The starting design is a 94-residue helical minibinder that lies across the β-strands of a single-stranded DNA-binding protein from Bdellovibrionota.

Target: MNQQEIIIYGRLGKNPVLRQTKKKKPFCTFTLAEQIQGEEKPRWHNIVMWEKESEHWAKTLRKGSAIFVRGRVSEKEFQKDTGELKQYREINADSIGIIQTL

Starting design: SKKEKEKERKKKVEEYVDRLLSVEGDSDEFQNIMEDVADKDYDQAFYEELIDSLEVEFKKHGREEDGKEAANFALMIANKLKDGDDDDDKKKKQ

Computed backbone of the complex, before any changes:
């Protein structure tokens, strides 16, 4: 089975958001702007972290933080009340490192 | 009342969509507005309505890809607030 690991270098556009699922599991999300060589516009990635890591990084990361993320791409589905399926993509972060601005 | 809550939800959704339409989709401000939505204590119903409005309104303005990007973020949040998404890395990773 293919596991898709991804490494992204980028910076945050806003402070991370810490919330809880319906089951009270903490998660932290933020978007990360990746500058791709040869592209005019950054590529934005939705990053999620869970549990203890979510609480730690929500306190540590700030708007403008330059980081790398090593994680795994998740292709997920959301079923609307109408039964319609919507697909979306997120990165589940395994490792985060703070880097100096380039 | 329920009617008042639904009216306020619709109004707030329209406000976010209008704000997002007022900025470029690749801008820091576009992402900041989306993250501001996540920072509020909105429920699943709010995000579902937001997703639908984003798709419709951005398509009307010829900005379907920007609408899809914003909807992707809203879908991520909505799914985690719904009963069916908890710790995805252990259970469904492919």
């Amino acid at each position: 089975m293919n596991q898709q690991e991804i490494i992204i270098y980028g910076r945050l556009g806003k402070n991370p958001v810490l919330r809880q699922t319906k089951k009270k599991k903490p998660f932290c999300t933020f978007t990360l702007a990746e500058q791709i060589q040869g592209e005019e516009k950054p590529r934005w990635h939705n990053i999620v972290m869970w549990e203890k890591e979510s609480e730690h990084w929500a306190k540590t990361l700030r708007k403008g933080s330059a980081i790398f993320v090593r994680g795994r791409v998740s292709e997920k589905e959301f079923q609307k009340d109408t039964g319609e399926l919507k697909q979306y993509r997120e990165i589940n972060a395994d490792s985060i490192g703070i880097i100096q601005t380039l | 009342s329920k009617k008042e809550k639904e009216k306020e939800r619709k109004k707030k959704v329209e406000e976010y969509v209008d704000r997002l339409l007022s900025v470029e989709g690749d801008s820091d401000e576009f992402q900041n507005i989306m993250e501001d939505v996540a920072d509020k204590d909105y429920d699943q119903a709010f995000y579902e309505e937001l997703i639908d409005s984003l798709e419709v309104e951005f398509k009307k303005h010829g900005r379907e890809e920007d609408g899809k990007e914003a909807a992707n973020f809203a879908l991520m949040i909505a799914n985690k607030l719904k009963d069916g998404d908890d710790d995805d890395d252990k259970k469904k990773k492919q």

The binder's fourth helix makes the central contact, against target Phe27, Thr29, Phe78 and Tyr88. Its second helix rests on target Lys14, Thr31 and Trp44, while acidic side chains on the third reach target lysines. All structures and effects on binding described here are computed, not measured at the bench.

The first variant combines Phe73Leu, Leu75Glu and Met76Phe in helix 4. Phe73 touches target Thr31 and Asn46, Leu75 meets target Phe78, Lys86 and Tyr88, and Met76 lies among target Thr29, Asn46, Tyr88 and Glu90. Predicted engagement falls sharply, and the starting design remains the incumbent. No reliable pose emerges. Burying a charge at position 75 is a plausible cause, but the swaps cannot be separated.

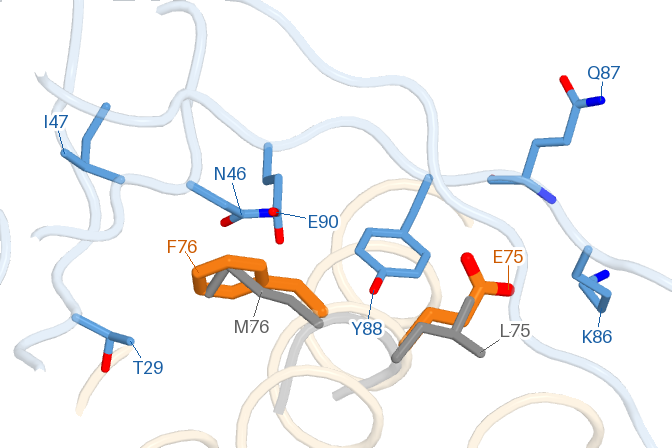
Met76Phe and Leu75Glu near target Thr29, Lys86 and Tyr88, with old side chains gray, new ones orange and target residues blue. Dashes in these pictures mark polar contacts in a single prediction; some don't hold up in repeat predictions, and the text doesn't count them.

Glu35Phe replaces a helix 2 glutamate that leans on target Lys14 and hydrogen-bonds to Thr31. It likely leaves complex formation unaffected, and is not kept. The ring reaches target Val17, Thr29 and Phe30, perhaps repaying the lost hydrogen bonds with buried surface.

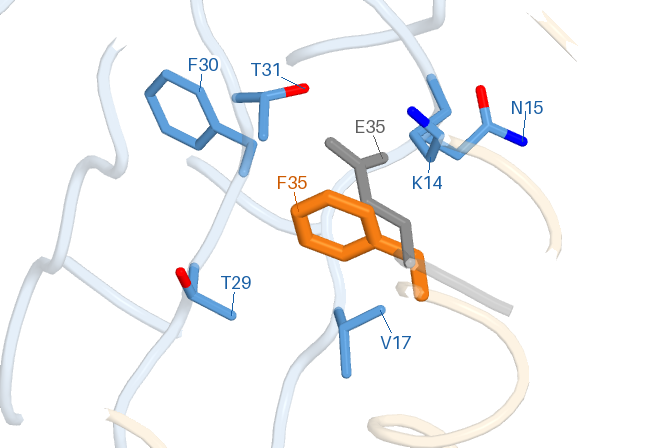
Glu35Phe beside target Lys14, Val17 and Thr31.

Asp85Glu lengthens a residue in the loop after helix 4 that pairs with target Lys76 but also sits near Glu90. Predicted affinity is maintained, and the incumbent stays. The glutamate finds no lasting partner, so the old attraction and repulsion may have roughly cancelled.

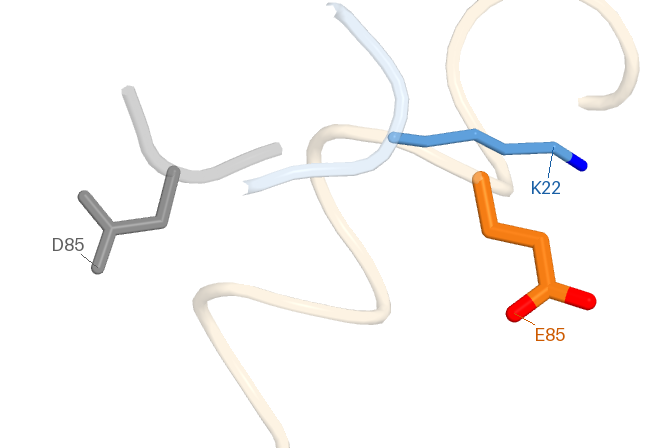
Asp85Glu near target Lys22, with the old binder overlaid on the new pose.

Next come Lys80Gly, Lys93Arg and Gln94Glu. Binder Lys80, in helix 4, lies over target Phe27, Val48 and Trp50 and pairs with Glu90. At the binder's tail, Lys93 is near target Arg72 and Gln94 is free. Relative to the incumbent, the modelled association hardly changes, and nothing is kept. Glycine only grazes the target and the tail residues make no steady contact, but binder Leu81 now reaches target Phe27, which may compensate.

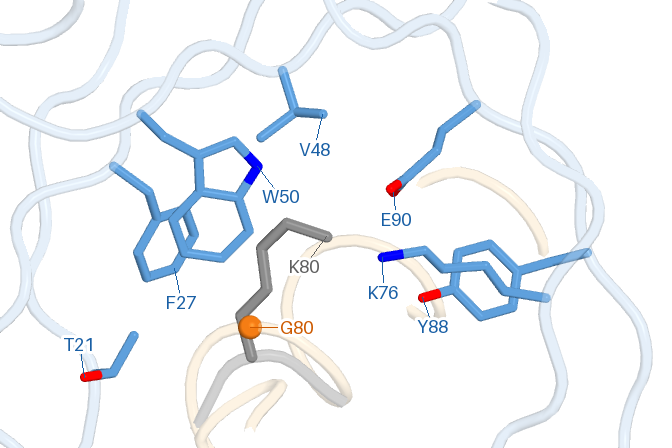
Lys80Gly opposite target Phe27, Val48, Trp50 and Glu90.

Glu48Arg, Ile77Arg and Asp87Thr alter helices 3, 4 and 5. Glu48 touches target Phe78 near Asp81, Ile77 rests on target Thr29, and Asp87 brushes target Lys25. The set is expected to weaken binding greatly and is dropped. The binder cannot be placed with confidence. Arginine may fit poorly in the isoleucine's space, or added positive charge may suit this lysine-rich surface badly.

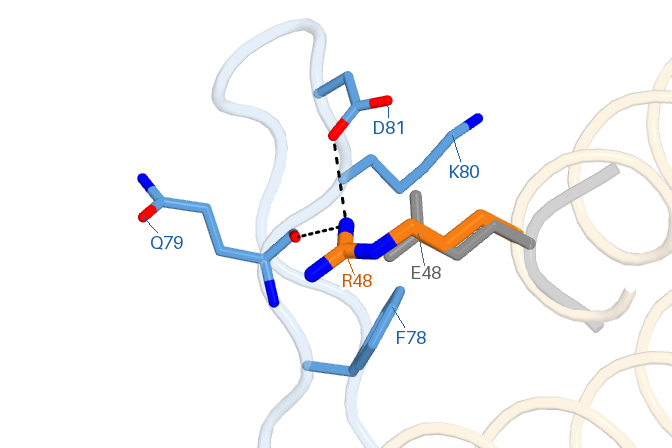
Glu48Arg near target Phe78, Lys80 and Asp81.

Another variant joins Glu55Tyr, Asn79His and Lys80Leu. Glu55, in helix 3, pairs with target Lys86. Asn79, in helix 4, touches target Phe78 and hydrogen-bonds to Tyr88 and the Glu77 backbone, while binder Lys80 covers the patch around target Phe27. Computed engagement wanes steeply, so the incumbent stands. The pose shifts, both salt bridges go, and His79 holds only target Tyr88, although leucine still covers the patch. The lost charge pairs may contribute, but no swap is isolated.

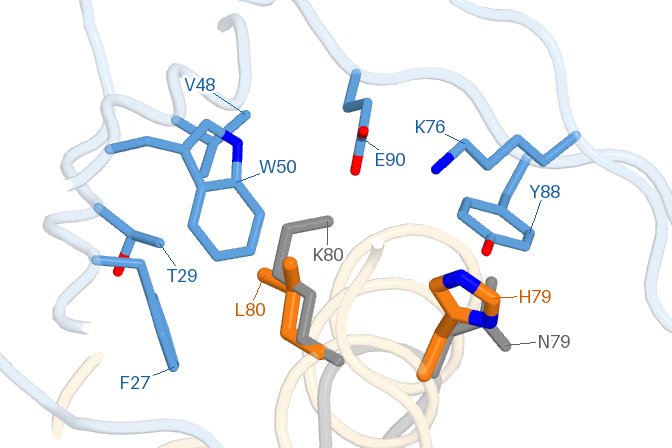
Lys80Leu and Asn79His among target Phe27, Trp50, Tyr88 and Glu90.

Glu48Tyr, Asn79His and Lys93Asn change two residues that touch target Phe78, plus the lysine near target Arg72. Together they likely disfavor complex formation, and are set aside. Both new rings contact Phe78, His79 keeps the bond to target Tyr88, and Asn93 is free. Binder Asn72, Met76 and Ala78 each lose a contact, suggesting that helix 4 seats less well.

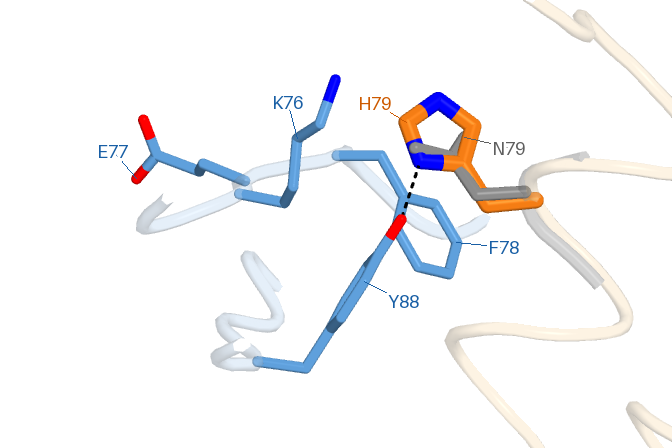
Asn79His beside target Glu77, Phe78 and Tyr88.

Glu69Pro changes a helix 4 residue that just brushes target Trp44. Predicted affinity worsens, and glutamate stays. Proline makes no steady contact, and binder Asn72 loses its hold on target Tyr88 and the Arg89 backbone. Lacking an amide hydrogen, proline probably distorts the helix that presents these contacts.

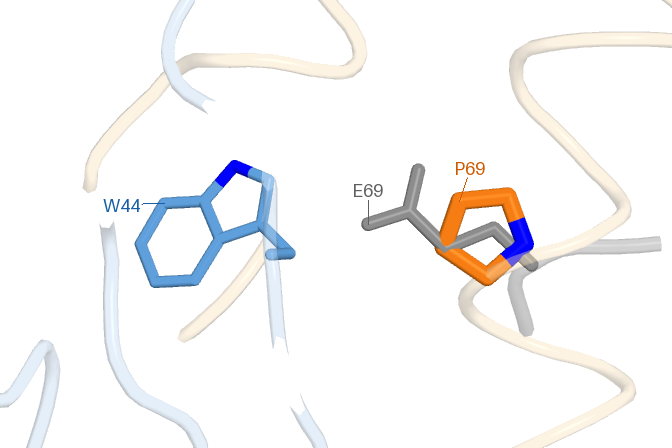
Glu69Pro near target Trp44.

Asn32Thr, in helix 2, replaces a side chain resting on target Lys14. The modelled association matches the incumbent's, and the swap is not adopted. Threonine only skims target Gly13 and Lys14, while binder Asp39 gains contact with target Val17, possibly an even trade.

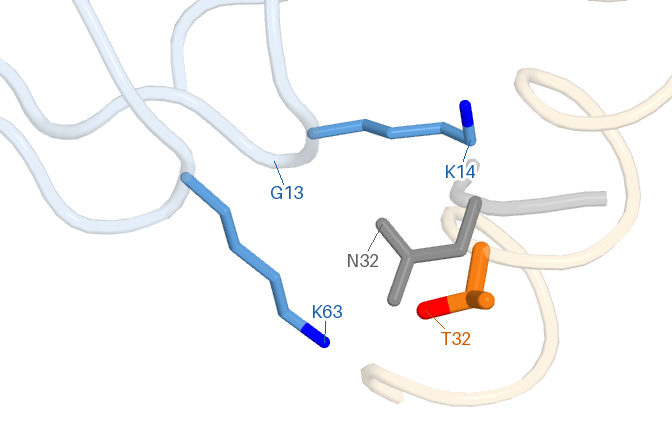
Asn32Thr beside target Gly13, Lys14 and Lys63.

Glu48Asp, Asn72Leu and Asp86Val follow. Glu48 touches target Phe78, Asn72 meets target Tyr88 and the Arg89 backbone, and loop residue Asp86 pairs with target Lys23. The combination is expected to weaken binding and is discarded. In a shifted pose, Asp48 meets target Lys80 and Asp81, Leu72 keeps Tyr88 without the backbone bond, and Val86 finds target Trp50. Helix 2 loses contacts with target Lys14 and Trp44, which may outweigh the gains.

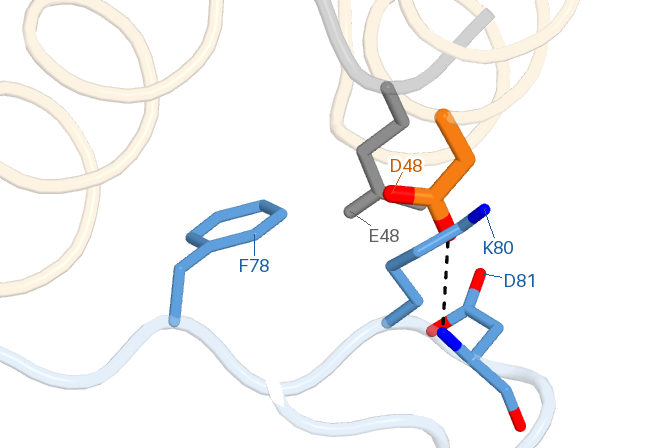
Glu48Asp near target Phe78, Lys80 and Asp81.

Asp85Gln neutralizes the loop residue near target Lys76 and Glu90. Predicted engagement persists unchanged, as does the incumbent. Like glutamate, glutamine makes no stable contact, so this position seems to contribute little.

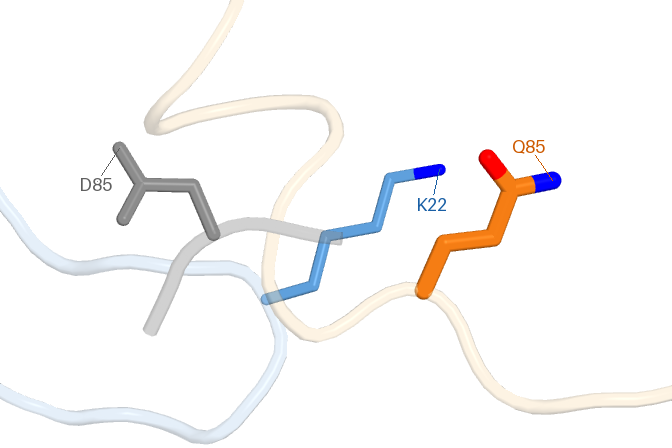
Asp85Gln near target Lys22, with the old binder superposed on the new pose.

Asn79His now comes alone, replacing the asparagine that contacts target Glu77, Phe78 and Tyr88. It likely favors complex formation, and this variant becomes the incumbent. Histidine gives up the Glu77 backbone bond but keeps both aromatic contacts and the hydrogen bond to Tyr88. A flat polar ring may fit these aromatics better than an amide does. The earlier losses in variants carrying His79 therefore probably arise from the accompanying swaps, or from the combinations.

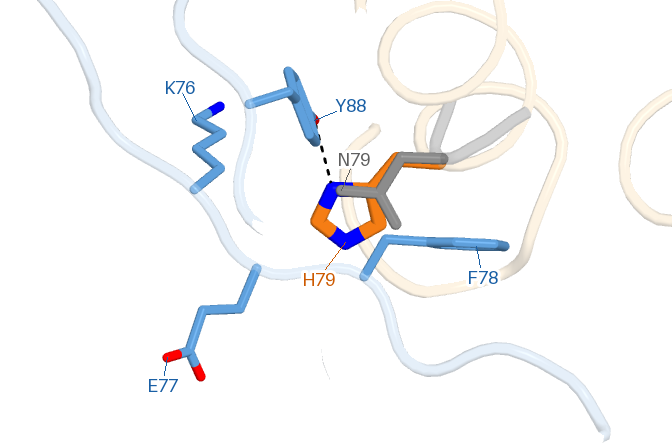
Asn79His against target Phe78 and Tyr88.

On this background come Asp39Ile, Leu81Pro and Asp89Glu. Asp39, in helix 2, pairs with target Lys14, Leu81 ends helix 4 against target Arg19, and Asp89 in helix 5 has no steady partner. Predicted affinity worsens severely, and all three are dropped. There is no trustworthy pose to inspect, though another proline in helix 4 is a natural suspect.

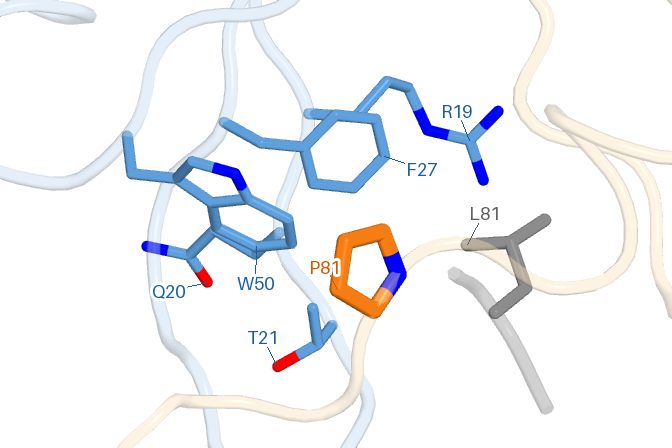
Leu81Pro laid onto the earlier design's pose, near target Arg19, Phe27 and Trp50.

Glu35Tyr revisits the glutamate on target Lys14 and Thr31. Relative to the incumbent, the computed association is essentially unaltered, so glutamate remains. Tyr35 retains hydrogen bonding to Thr31 and adds target Val17 and Phe30. The contacts do not explain why this brings no gain.

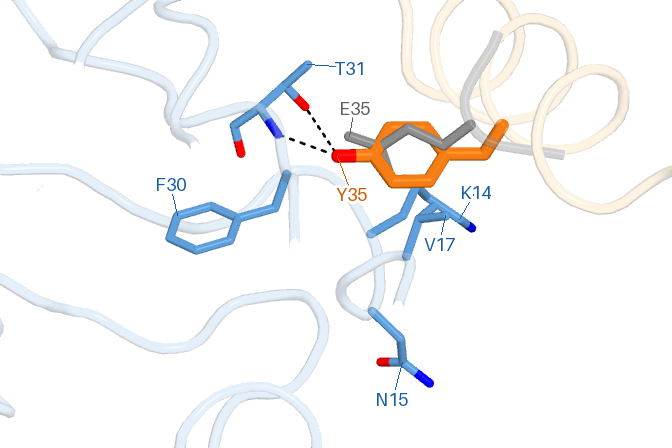
Glu35Tyr beside target Lys14, Val17, Phe30 and Thr31.

Asp26Gly, Ser27Thr and Gln31Asn cluster where a loop enters helix 2. Asp26 touches target Lys41, while Ser27 grazes target Trp44 and Gln31 rests against it. The trio is expected to improve binding and is carried forward. The backbones of binder Gly25 and Gly26 now hydrogen-bond to target Lys41 and Trp44 respectively, and binder Glu24 pairs with Lys41. Asn31 bonds to target Thr31, whereas Thr27 makes only glancing contact. Glycine's flexibility may let the loop settle closer, but the credit belongs to the set.

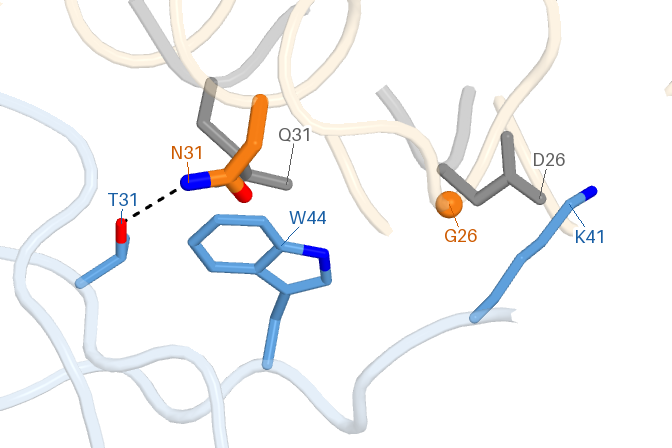
Gln31Asn and Asp26Gly near target Thr31, Lys41 and Trp44.

Asn32His puts a ring where asparagine meets target Lys14. Modelled engagement wanes, and asparagine is retained. Histidine merely brushes target Gly13 and Lys63, and helix 4 loses a bond to target Tyr88 and a contact with Phe27. Since threonine loosens the Lys14 contact without penalty, histidine's bulk is the likelier cause.

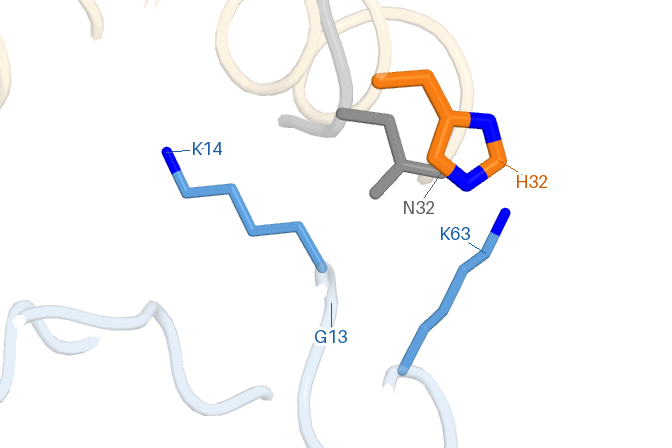
Asn32His near target Gly13, Lys14 and Lys63.

Glu48His, Met76Thr and Asp85Ser are tried together. In the incumbent, Glu48 contacts target Lys80 and the Asp81 backbone, Met76 sits on target Thr29, Asn46 and Tyr88, and Asp85 is free. They are predicted to disfavor complex formation strongly, and none is kept. His48 moves to target Phe78, while Thr76 and Ser85 scarcely reach the target. A short, β-branched residue at 76 plausibly underfills the central site, though the change at 48 may also cost.

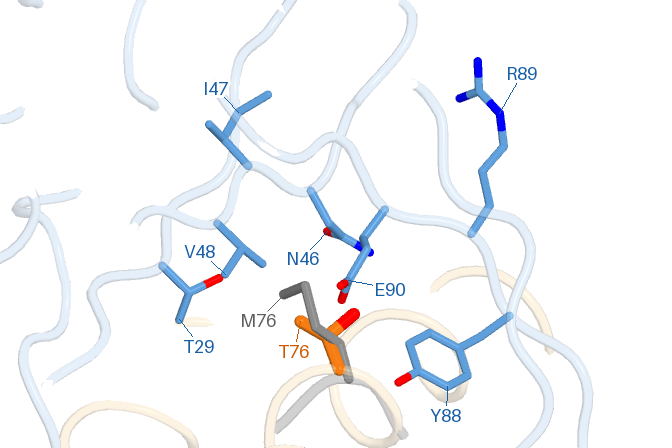
Met76Thr among target Thr29, Asn46, Val48 and Tyr88.

Glu35Asn shortens and neutralizes the side chain on target Lys14 and Thr31. Predicted affinity holds level, and the incumbent is unchanged. Asparagine keeps Lys14 and a hydrogen bond to Thr31, though not to its backbone, suggesting again that the charge is dispensable.

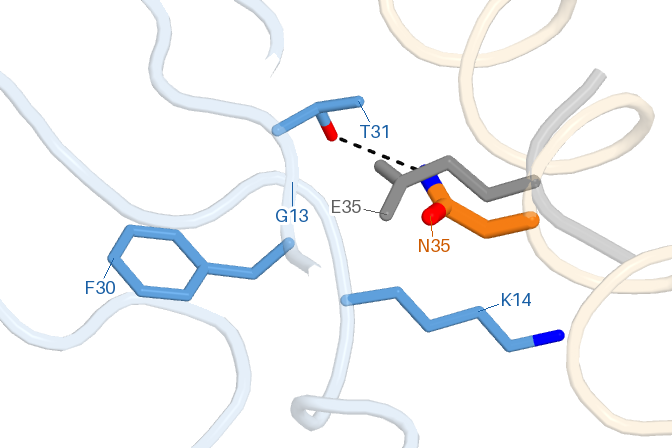
Glu35Asn beside target Lys14, Phe30 and Thr31.

Lys5Glu, Asp39Ala and Met76Phe change a helix 1 residue with no steady contact, a partner of target Lys14, and the methionine on target Thr29, Asn46 and Tyr88. Relative to the incumbent, the modelled association strengthens, and all three are adopted. Phe76 keeps methionine's contacts and adds target Ile47, Val48 and Glu90, while Glu5 stays free and Ala39 grazes target Val17. Fuller packing at 76 is an attractive explanation, although it is not isolated. Evidently phenylalanine can be accommodated here, despite its presence in the first variant.

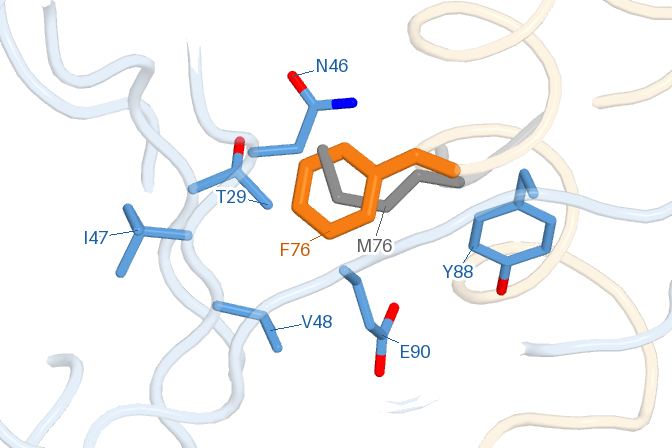
Met76Phe among target Thr29, Asn46, Ile47, Val48, Tyr88 and Glu90.

This variant is the best overall, with a confidently modelled interface and far better predicted binding than the start. It carries Lys5Glu, Asp26Gly, Ser27Thr, Gln31Asn, Asp39Ala, Met76Phe and Asn79His.

Final design: SKKEEEKERKKKVEEYVDRLLSVEGGTDEFNNIMEDVAAKDYDQAFYEELIDSLEVEFKKHGREEDGKEAANFALFIAHKLKDGDDDDDKKKKQ

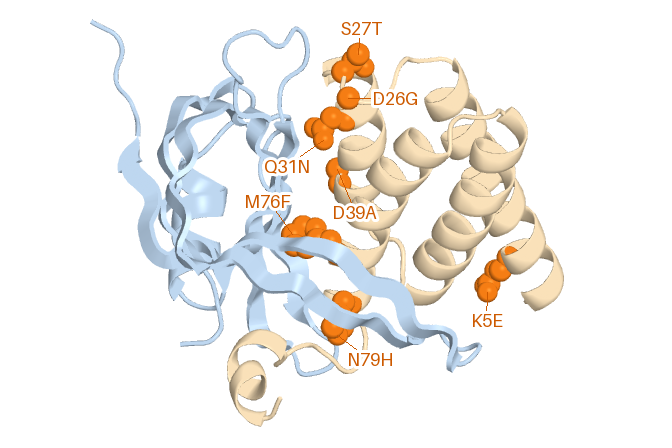
The final complex, with the target pale blue, the binder pale orange and side chains that differ from the start as orange spheres.

The predictions favor an intact helix 4 as the core of the interface. That means a large hydrophobic residue at binder position 76, histidine at 79 against target Phe78 and Tyr88, and probably nonpolar side chains at 73, 75, 77 and 81. They also favor a second anchor at target Thr31, Lys41 and Trp44, supplied here by a glycine-containing loop together with binder Asn31. Around the rim, the best model pairs binder acids at 24, 28, 36, 41, 52 and 55 with target lysines and arginines.

Binder position 35 accepts aromatic or polar residues, 85 tolerates glutamate or glutamine, and 32 appears to prefer a small polar side chain. The predictions argue against proline in helix 4. Less certainly, because these swaps come only in combinations, they also discourage charges at 75 or 77, a small residue at 76, and replacing binder Glu48 or Glu55.